# Mutating a minibinder against a Paenibacillus MPN domain-containing protein

A tryptophan on a loop is the landmark of this site on an MPN domain-containing protein from Paenibacillus. Beside it runs a helix offering small and hydrophobic side chains, a histidine and a lysine.

Target sequence: MALPIAIMESIYREMVRYGLSLLPEEACGVLSGFRTAEGIWTADRFDPVANLSPEPRTSFAMDPAGLIPVLHAAAKQGREVVGFVHSHPSSAPIPSDPDLSTSWHTVPSHWILSLQTPSVPTAGVYRYFRDSSGRMRYEPLSFHILPDSL

Starting binder, 64 residues in three helices: MDRFIELLMRYLEEIRKENYDPEKAIELLREMLKISRKYFKLSKKNAEEEFRPLFEDVEEEARR

Backbone model:
């Protein structure tokens, strides 16, 4: 079974560590990388972005002063934006209604880290789409964590 | 529809191109800057200052 999305192990650990360091607030940032010859999106870089939400324990809003330079650099380097990441300090790794109200539905994937049990982080990966009535929906994507010490 | 994000995505699509059009990229940056202040309120950053490196990068490409 081919996996549609992958992330290098060191990068997955890095973003989890960053999310834990910001508890009890939501962390957020950008995953970038490349598309393999098999068509698999593979994240090999995480860039954290400050969360400027006025309610940062339960929501996120990426700081455009941090986000825009990250996206610009990725585009200039020919890197693909694999997706956006945010964390849930006290809930499951499942999109909430506020998560689905984003204007960023065109990125390939949305990664949600659940840190509700900090010693056992979990993640869900989703694509967002609008259904025929215009309502924002999500579907889970399979993902794989790849060893990067080979 | 979020107009700023729409403009940003169009800008990023343009500058990814191997031989992108710097005039088109500059136009998109100007459009973004015009409506950018509300997106930088919480940052407490000056939008013109944050956009300056992007303009410089595209202008450098135009001279090549």
């Amino acid at each position: 079974m081919a996996l549609p999305i992958a992330i290098m192990e060191s990068i997955y650990r890095e973003m989890v560590r960053y999310g834990l360091s910001l508890l009890p607030e939501e962390a957020c940032g950008v995953l970038s990388g490349f598309r393999t010859a098999e068509g698999i999106w593979t994240a090999d870089r995480f860039d954290p972005v400050a969360n400027l939400s006025p309610e940062p324990r339960t929501s996120f809003a990426m700081d455009p002063a941090g986000l825009i330079p990250v996206l610009h650099a990725a585009a200039k380097q020919g890197r693909e934006v694999v997706g956006f990441v945010h964390s849930h300090p006290s809930s499951a790794p499942i999109p909430s209604d506020p998560d689905l109200s984003t204007s960023w539905h065109t990125v390939p994937s949305h990664w949600i880290l659940s840190l509700q049990t900090p010693s056992v982080p979990t993640a869900g990966v989703y694509r967002y789409f609008r259904d025929s009535s215009g309502r924002m929906r999500y579907e889970p994507l399979s993902f794989h964590i790849l060893p990067d010490s080979l | 529809m979020d107009r700023f994000i729409e403009l940003l995505m169009r800008y990023l699509e343009e500058i990814r191109k191997e031989n992108y059009d710097p005039e088109k990229a500059i136009e998109l940056l100007r459009e973004m800057l015009k409506i950018s202040r509300k997106y930088f309120k919480l940052s407490k950053k000056n939008a013109e200052e944050e956009f300056r490196p992007l303009f410089e990068d595209v202008e450098e490409e135009a001279r090549r």

The structures and outcomes here are all computed rather than measured, and they may be mistaken.

At the outset, binder helix 1 reaches from target Trp104 to the target helix carrying Ile68, His72 and Lys76, which binder helices 2 and 3 also touch. Mutations are always in the binder. Each candidate is built on the running best, initially the starting design, and compared with it.

## 1. Glu50Gln

Glu50, on helix 3, rests against target Ala65. With glutamine here, predicted binding is diminished, and the starting design stays.

Gln50 hydrogen-bonds to the backbone of target Pro64. Contacts shift elsewhere too, and binder Arg16 loses its hydrogen bond to the backbone of target Arg79, so the losses may outweigh the gains.

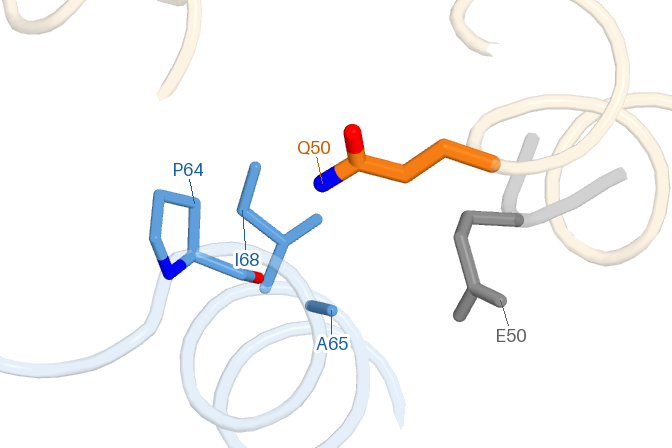
Glu50Gln, with the old side chain in gray, the new one in orange, and target Pro64, Ala65 and Ile68 in blue. These views use one predicted model apiece and draw its polar contacts as dashes; the description keeps to bonds found in a majority of the models.

## 2. Tyr11Ala

Tyr11, on helix 1, lies against target His72 and hydrogen-bonds to it. The alanine mutant is classed as strongly affinity-reducing in the prediction and is dropped.

No reliable binding arrangement emerges. Alanine removes ring and hydroxyl together, so either could be what the histidine needs.

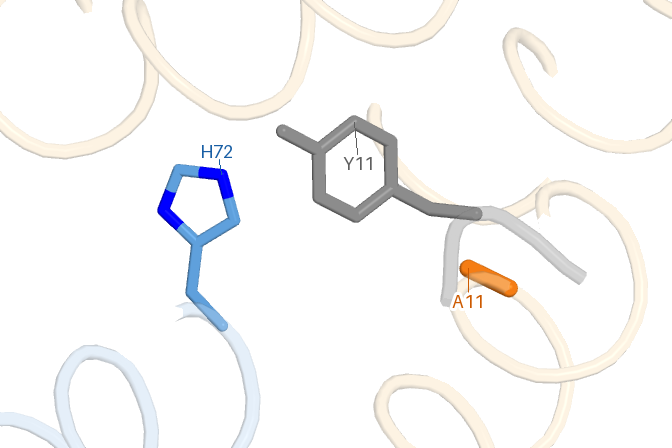
Tyr11Ala beside target His72.

## 3. Asp2Pro

Asp2, just ahead of helix 1, only grazes target Ser103. The change to proline seems to hurt predicted binding badly and is not kept.

Pro2 finds no lasting partner. Binder Phe4 and Leu8 gain contacts, while Tyr11 and Ile15 lose their packing against target His72, suggesting that the constrained backbone reseats helix 1.

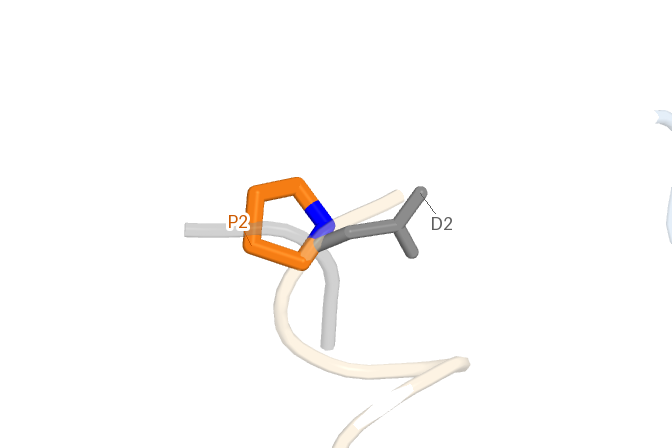
Asp2Pro, with the old binder laid onto the new pose and no target residue near enough to draw.

## 4. Ile5Phe

Here phenylalanine replaces Ile5, which meets target Trp104 from helix 1. Predicted binding is greatly diminished, and isoleucine stays.

Phe5 still touches the tryptophan, but binder Arg16 slips off target Ala75, and binder Leu42 off target Leu52. The larger ring may act as a wedge.

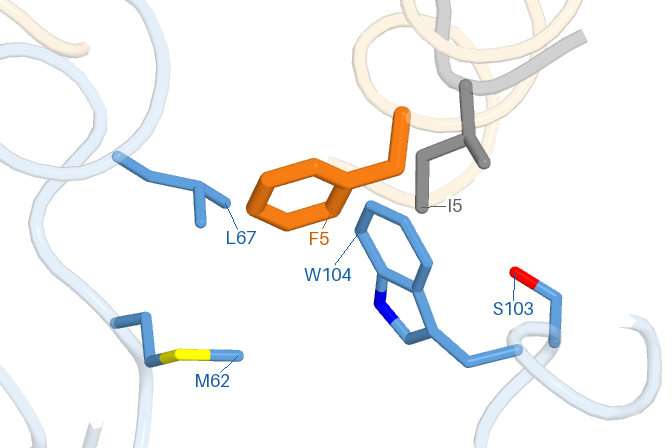
Ile5Phe among target Met62, Leu67, Ser103 and Trp104.

## 5. Leu54Pro

Leu54 leans on target His72 from helix 3. The proline mutant is predicted to be strongly affinity-reducing and is set aside.

The binder cannot be placed with confidence. Proline lacks the amide hydrogen that a helix needs, so it probably disturbs helix 3 while also removing leucine's packing surface.

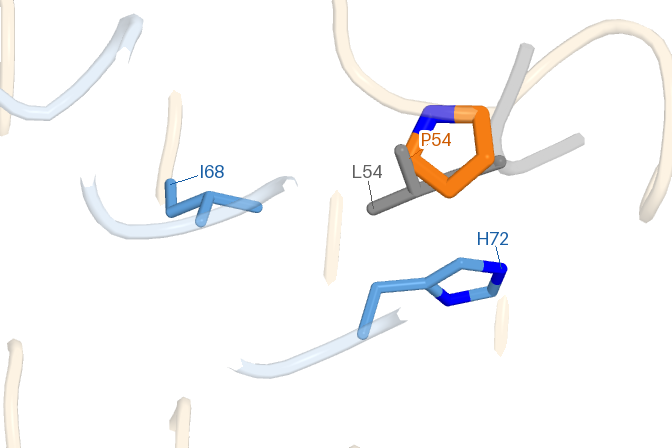
Leu54Pro near target Ile68 and His72.

## 6. Leu42Tyr

Leu42, in the loop after helix 2, touches target Leu52. The change to tyrosine seems to do essentially nothing to predicted binding, so the running best stands.

Tyr42 keeps the same partner, and extra contacts with target Ser103 and Pro69 appear elsewhere. The binder's loop presumably has room for a ring.

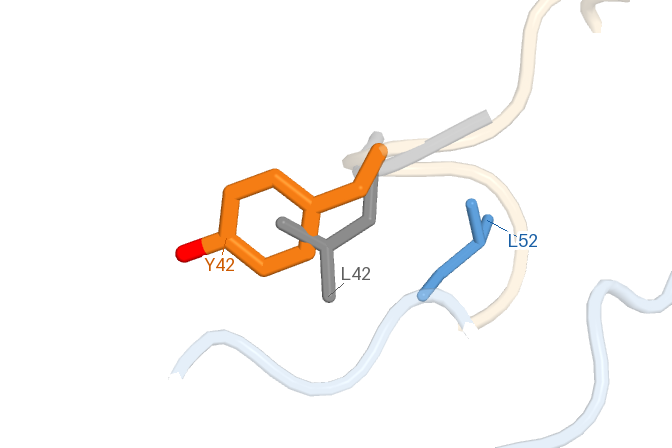
Leu42Tyr beside target Leu52.

## 7. Phe40Met

Phe40, on helix 2, covers target Pro64, Ala65 and Ile68. With methionine in its place, computed binding is sharply diminished, and the candidate is discarded.

There is no dependable pose to inspect. Methionine is hydrophobic too, but a flexible chain may cover this patch less well than a broad, rigid ring.

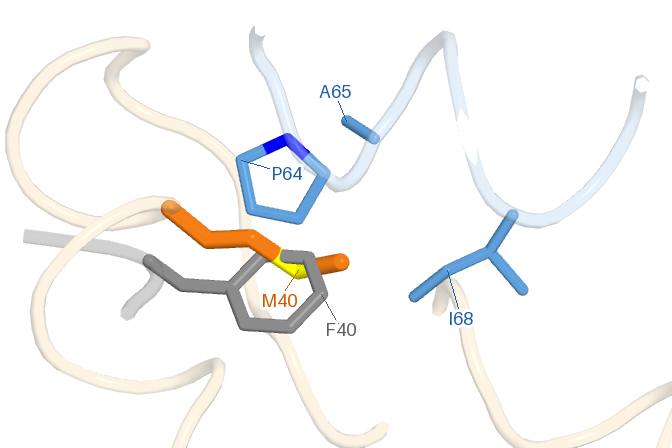
Phe40Met with target Pro64, Ala65 and Ile68.

## 8. Leu54Gln

Leu54, the helix 3 neighbour of target His72, now becomes glutamine. The prediction classes this mutant as strongly affinity-reducing, and leucine is retained.

The binder's placement becomes uncertain. Since glutamine is comfortable in helices, the likely problem is a polar amide where nonpolar packing is needed.

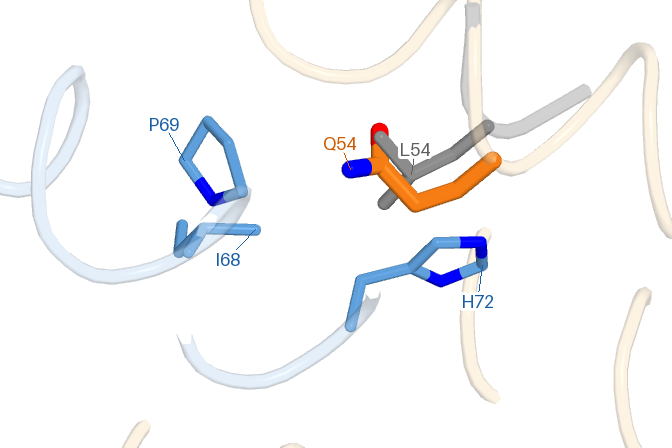
Leu54Gln facing target Ile68, Pro69 and His72.

## 9. Glu61Asp

Glu61, late in helix 3, has no consistent contact with the target. Shortening it to aspartate seems to help predicted binding, and this becomes the running best.

Asp61 forms a salt bridge with target Lys76, and binder Ile5 now also reaches target Ser103. The charge is unchanged, so the benefit probably comes from a shorter, less mobile side chain holding the carboxylate near the lysine.

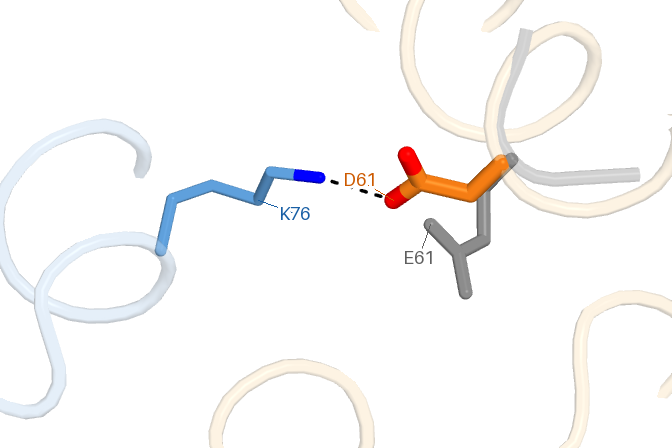
Glu61Asp beside target Lys76.

## 10. Ile5Val

Here valine is examined in place of Ile5, which sits against target Ser103 and Trp104. Predicted binding is enhanced, and Val5 joins Asp61 in the running best.

The partners are unchanged, so the contacts alone do not explain the gain. Taken with the phenylalanine result, it suggests a tight space where less bulk lets helix 1 settle.

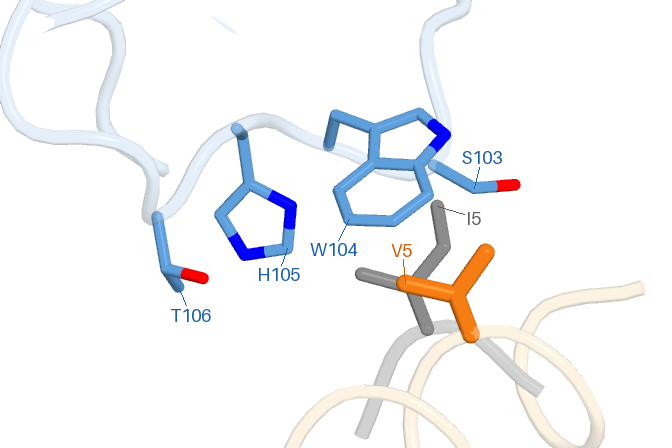
Ile5Val against target Ser103, Trp104, His105 and Thr106.

## 11. Ile15Val + Tyr39Phe + Glu50Ala

Ile15 on helix 1 touches target His72, Ala75 and Lys76. Tyr39 on helix 2 meets target Pro64, and Glu50 meets target Ala65. The triple mutant is predicted to be affinity-enhancing, and all three mutations enter the running best.

Val15 retains only target Lys76, Phe39 switches to target Ser103 and Trp104, and Ala50 fits against target Pro64 and Ala65. Binder Phe40 also reaches the tryptophan, while binder Leu42 trades target Leu52 for Pro64. Better aromatic packing around the tryptophan is a plausible reason, but no single mutation can take the credit.

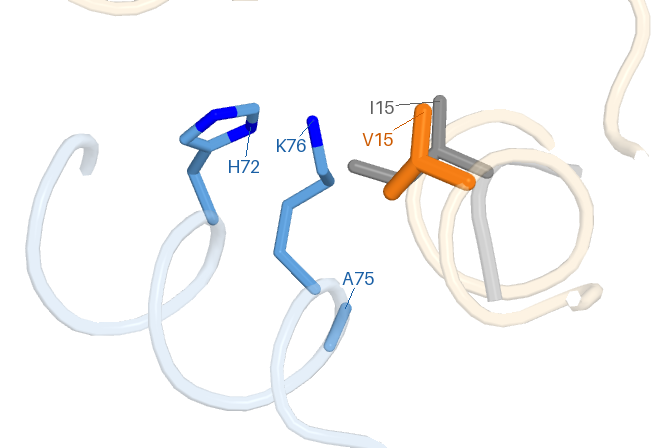
Ile15Val with target His72, Ala75 and Lys76.

## 12. Arg37Pro + Leu42Ile + Leu54Pro

Arg37 on helix 2 has no regular target partner, Leu42 touches target Pro64, and Leu54 now spans target Ile68, Pro69 and His72. The combined change seems to hurt predicted binding severely and is dropped.

No convincing complex results. Prolines in two helices probably damage the fold, and Leu54Pro is already costly alone. The effect of Leu42Ile cannot be separated out.

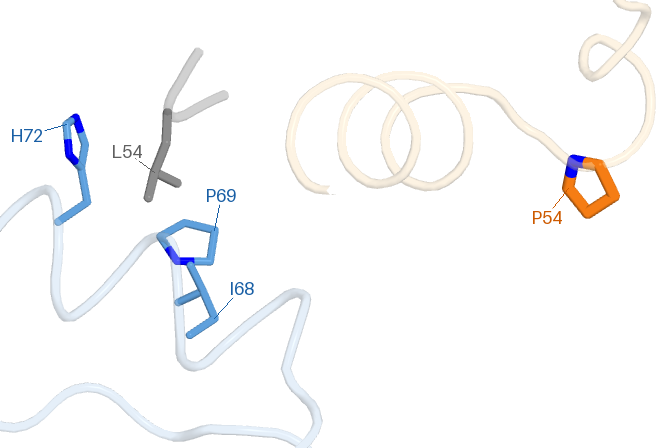
Leu54Pro near target Ile68, Pro69 and His72, with the variant laid onto the earlier design's pose.

## 13. Phe4Tyr + Leu54Trp + Asp61Gly

Phe4 on helix 1 contacts target Ile68 and Trp104, Leu54 rests on the target helix, and Asp61 pairs with target Lys76. With all three replaced, modelled binding is greatly diminished, and the running best stands.

The pose is too uncertain to read. A hydroxyl in a nonpolar spot, an oversized indole and the missing carboxylate could each contribute.

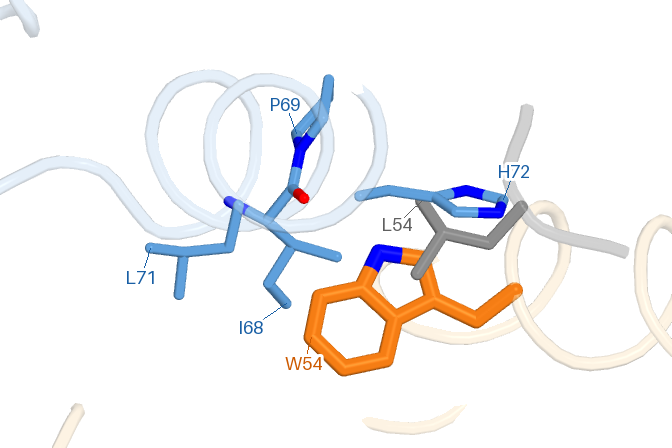
Leu54Trp among target Ile68, Pro69, Leu71 and His72.

## 14. Asp2Asn + Phe39Gln + Phe51Asp

Asp2 brushes target Ser103, Phe39 lies against target Ser103 and Trp104, and Phe51 on helix 3 meets target Ile68. This mutant's predicted class is strongly affinity-reducing, and it is discarded.

The binder has no trustworthy position. Making two phenylalanines polar probably strips hydrophobic surface from the interface, and perhaps from the binder's core, though the individual effects are unknown.

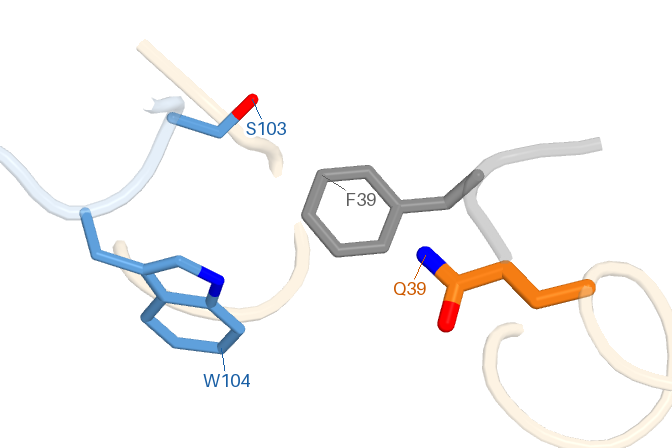
Phe39Gln beside target Ser103 and Trp104, with the variant superposed on the earlier design's pose.

## 15. Met9Ala + Val15Pro + Leu54Ile

On helix 1, Met9 skims target Thr106 and Val15 touches target Lys76, while Leu54 covers target Ile68, Pro69 and His72. These changes seem to do great harm to predicted binding, and none is kept.

Ala9 makes no persistent contact, Pro15 touches target Ala75 and Lys76, and Ile54 loses target His72. Binder Phe40 also leaves the tryptophan. A proline distorting helix 1 and the altered branching at position 54 are both plausible causes.

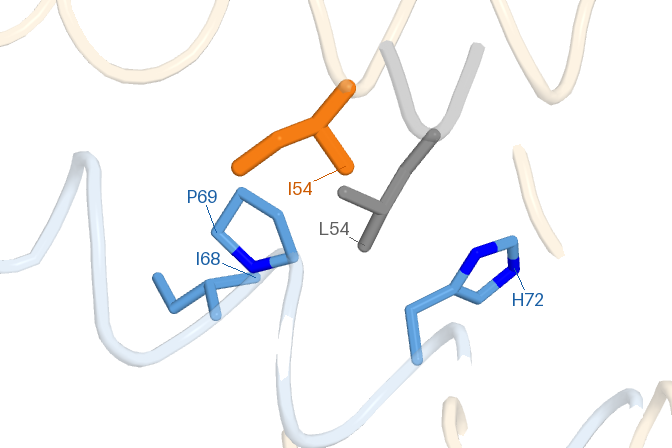
Leu54Ile with target Ile68, Pro69 and His72.

## 16. Val15Gln + Phe40Met + Ala50Ile

Val15 meets target Lys76, Phe40 bridges target Pro64, Ile68 and Trp104, and Ala50 sits against target Pro64 and Ala65. With these replaced, expected binding is much diminished, and the running best is unchanged.

The binder docks differently. Gln15 contacts target Glu80 and Val81, hydrogen-bonding to the latter's backbone. Met40 keeps only target Pro64, and Ile50 only target Ala65. Phe40Met is a suspect, given its result alone, but the others may contribute.

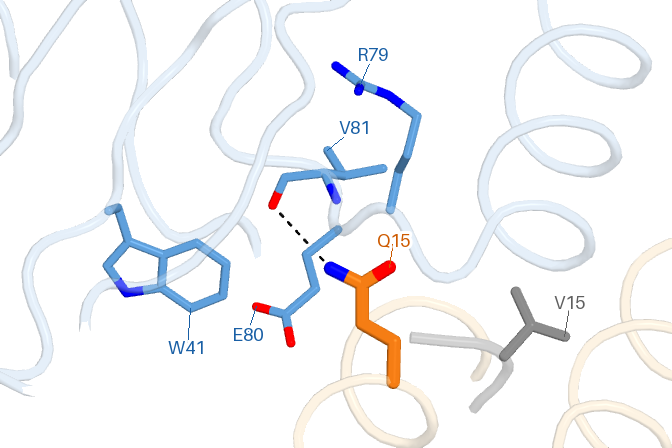
Val15Gln near target Trp41, Arg79, Glu80 and Val81, with the old binder laid onto the new pose.

## 17. Asp2Ile + Tyr11Gln + Val15Ile

Asp2 lightly touches target Ser103, Tyr11 hydrogen-bonds to target His72, and Val15 rests on target Lys76. The mutant comes out as strongly affinity-reducing in the prediction and is set aside.

No clear binding mode is found. Losing Tyr11 is a likely cause, as it is with alanine, although the other two mutations are not cleared.

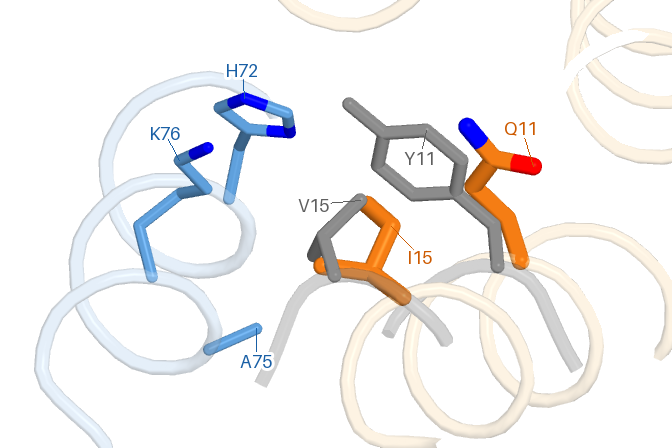
Val15Ile and Tyr11Gln with target His72, Ala75 and Lys76.

## 18. Tyr20Trp + Phe39Asn + Asp61Gln

Tyr20, in the loop after helix 1, just reaches target Lys76, with which Asp61 forms a salt bridge. Phe39 contacts target Ser103 and Trp104. Together the changes seem to hurt predicted binding greatly, and they are not carried forward.

The complex is poorly defined. Losing both the ring beside the tryptophan and the charge beside the lysine may loosen separate parts of the interface at once.

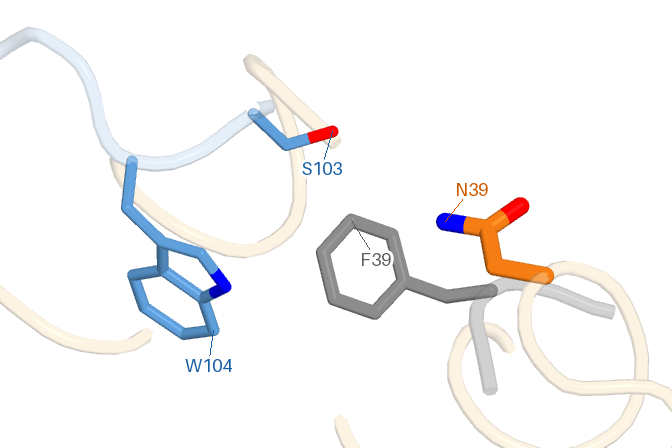
Phe39Asn beside target Ser103 and Trp104, with the variant laid onto the earlier design's pose.

## The best design and what the target favors

The overall best is candidate 11, which carries Ile5Val + Ile15Val + Tyr39Phe + Glu50Ala + Glu61Asp. It is predicted to bind far better than the start, with a confidently modelled interface.

Final sequence: MDRFVELLMRYLEEVRKENYDPEKAIELLREMLKISRKFFKLSKKNAEEAFRPLFEDVEEDARR

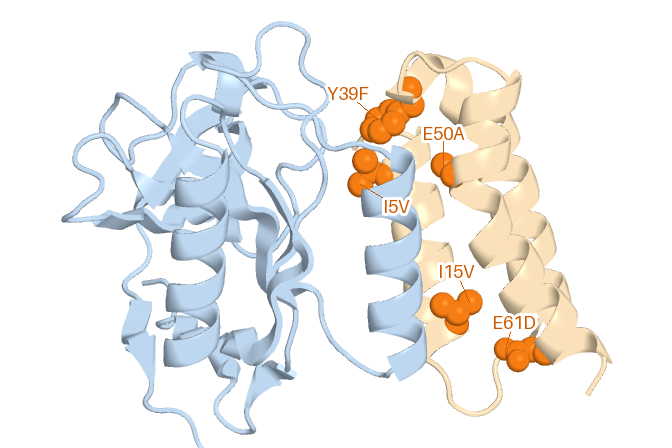
The whole final complex, with the target in pale blue, the binder in pale orange and side chains that differ from the start as orange spheres.

The predictions favor a closely fitted hydrophobic face around target Trp104 and Ile68, supplied by binder Phe4, Val5, Leu8, Phe39, Phe40, Phe51 and Leu54. Single mutations support a small branched side chain at position 5, phenylalanine at 40 and leucine at 54. Val15, Phe39 and Ala50 are supported as a group.

Beside that face, they favor well-placed polar partners. Binder Tyr11 and Asp57 hydrogen-bond to target His72, and binder Asp57 and Asp61 pair with target Lys76, with aspartate preferred over glutamate at 61. Binder Arg16 engages target Glu80 and the backbone of Gly78 and Arg79, although neither position 16 nor 57 is tested by mutation.

The predictions argue against prolines within or just ahead of the helices, extra bulk at position 5, losing the ring at 11 or 40, and polar side chains in the hydrophobic face.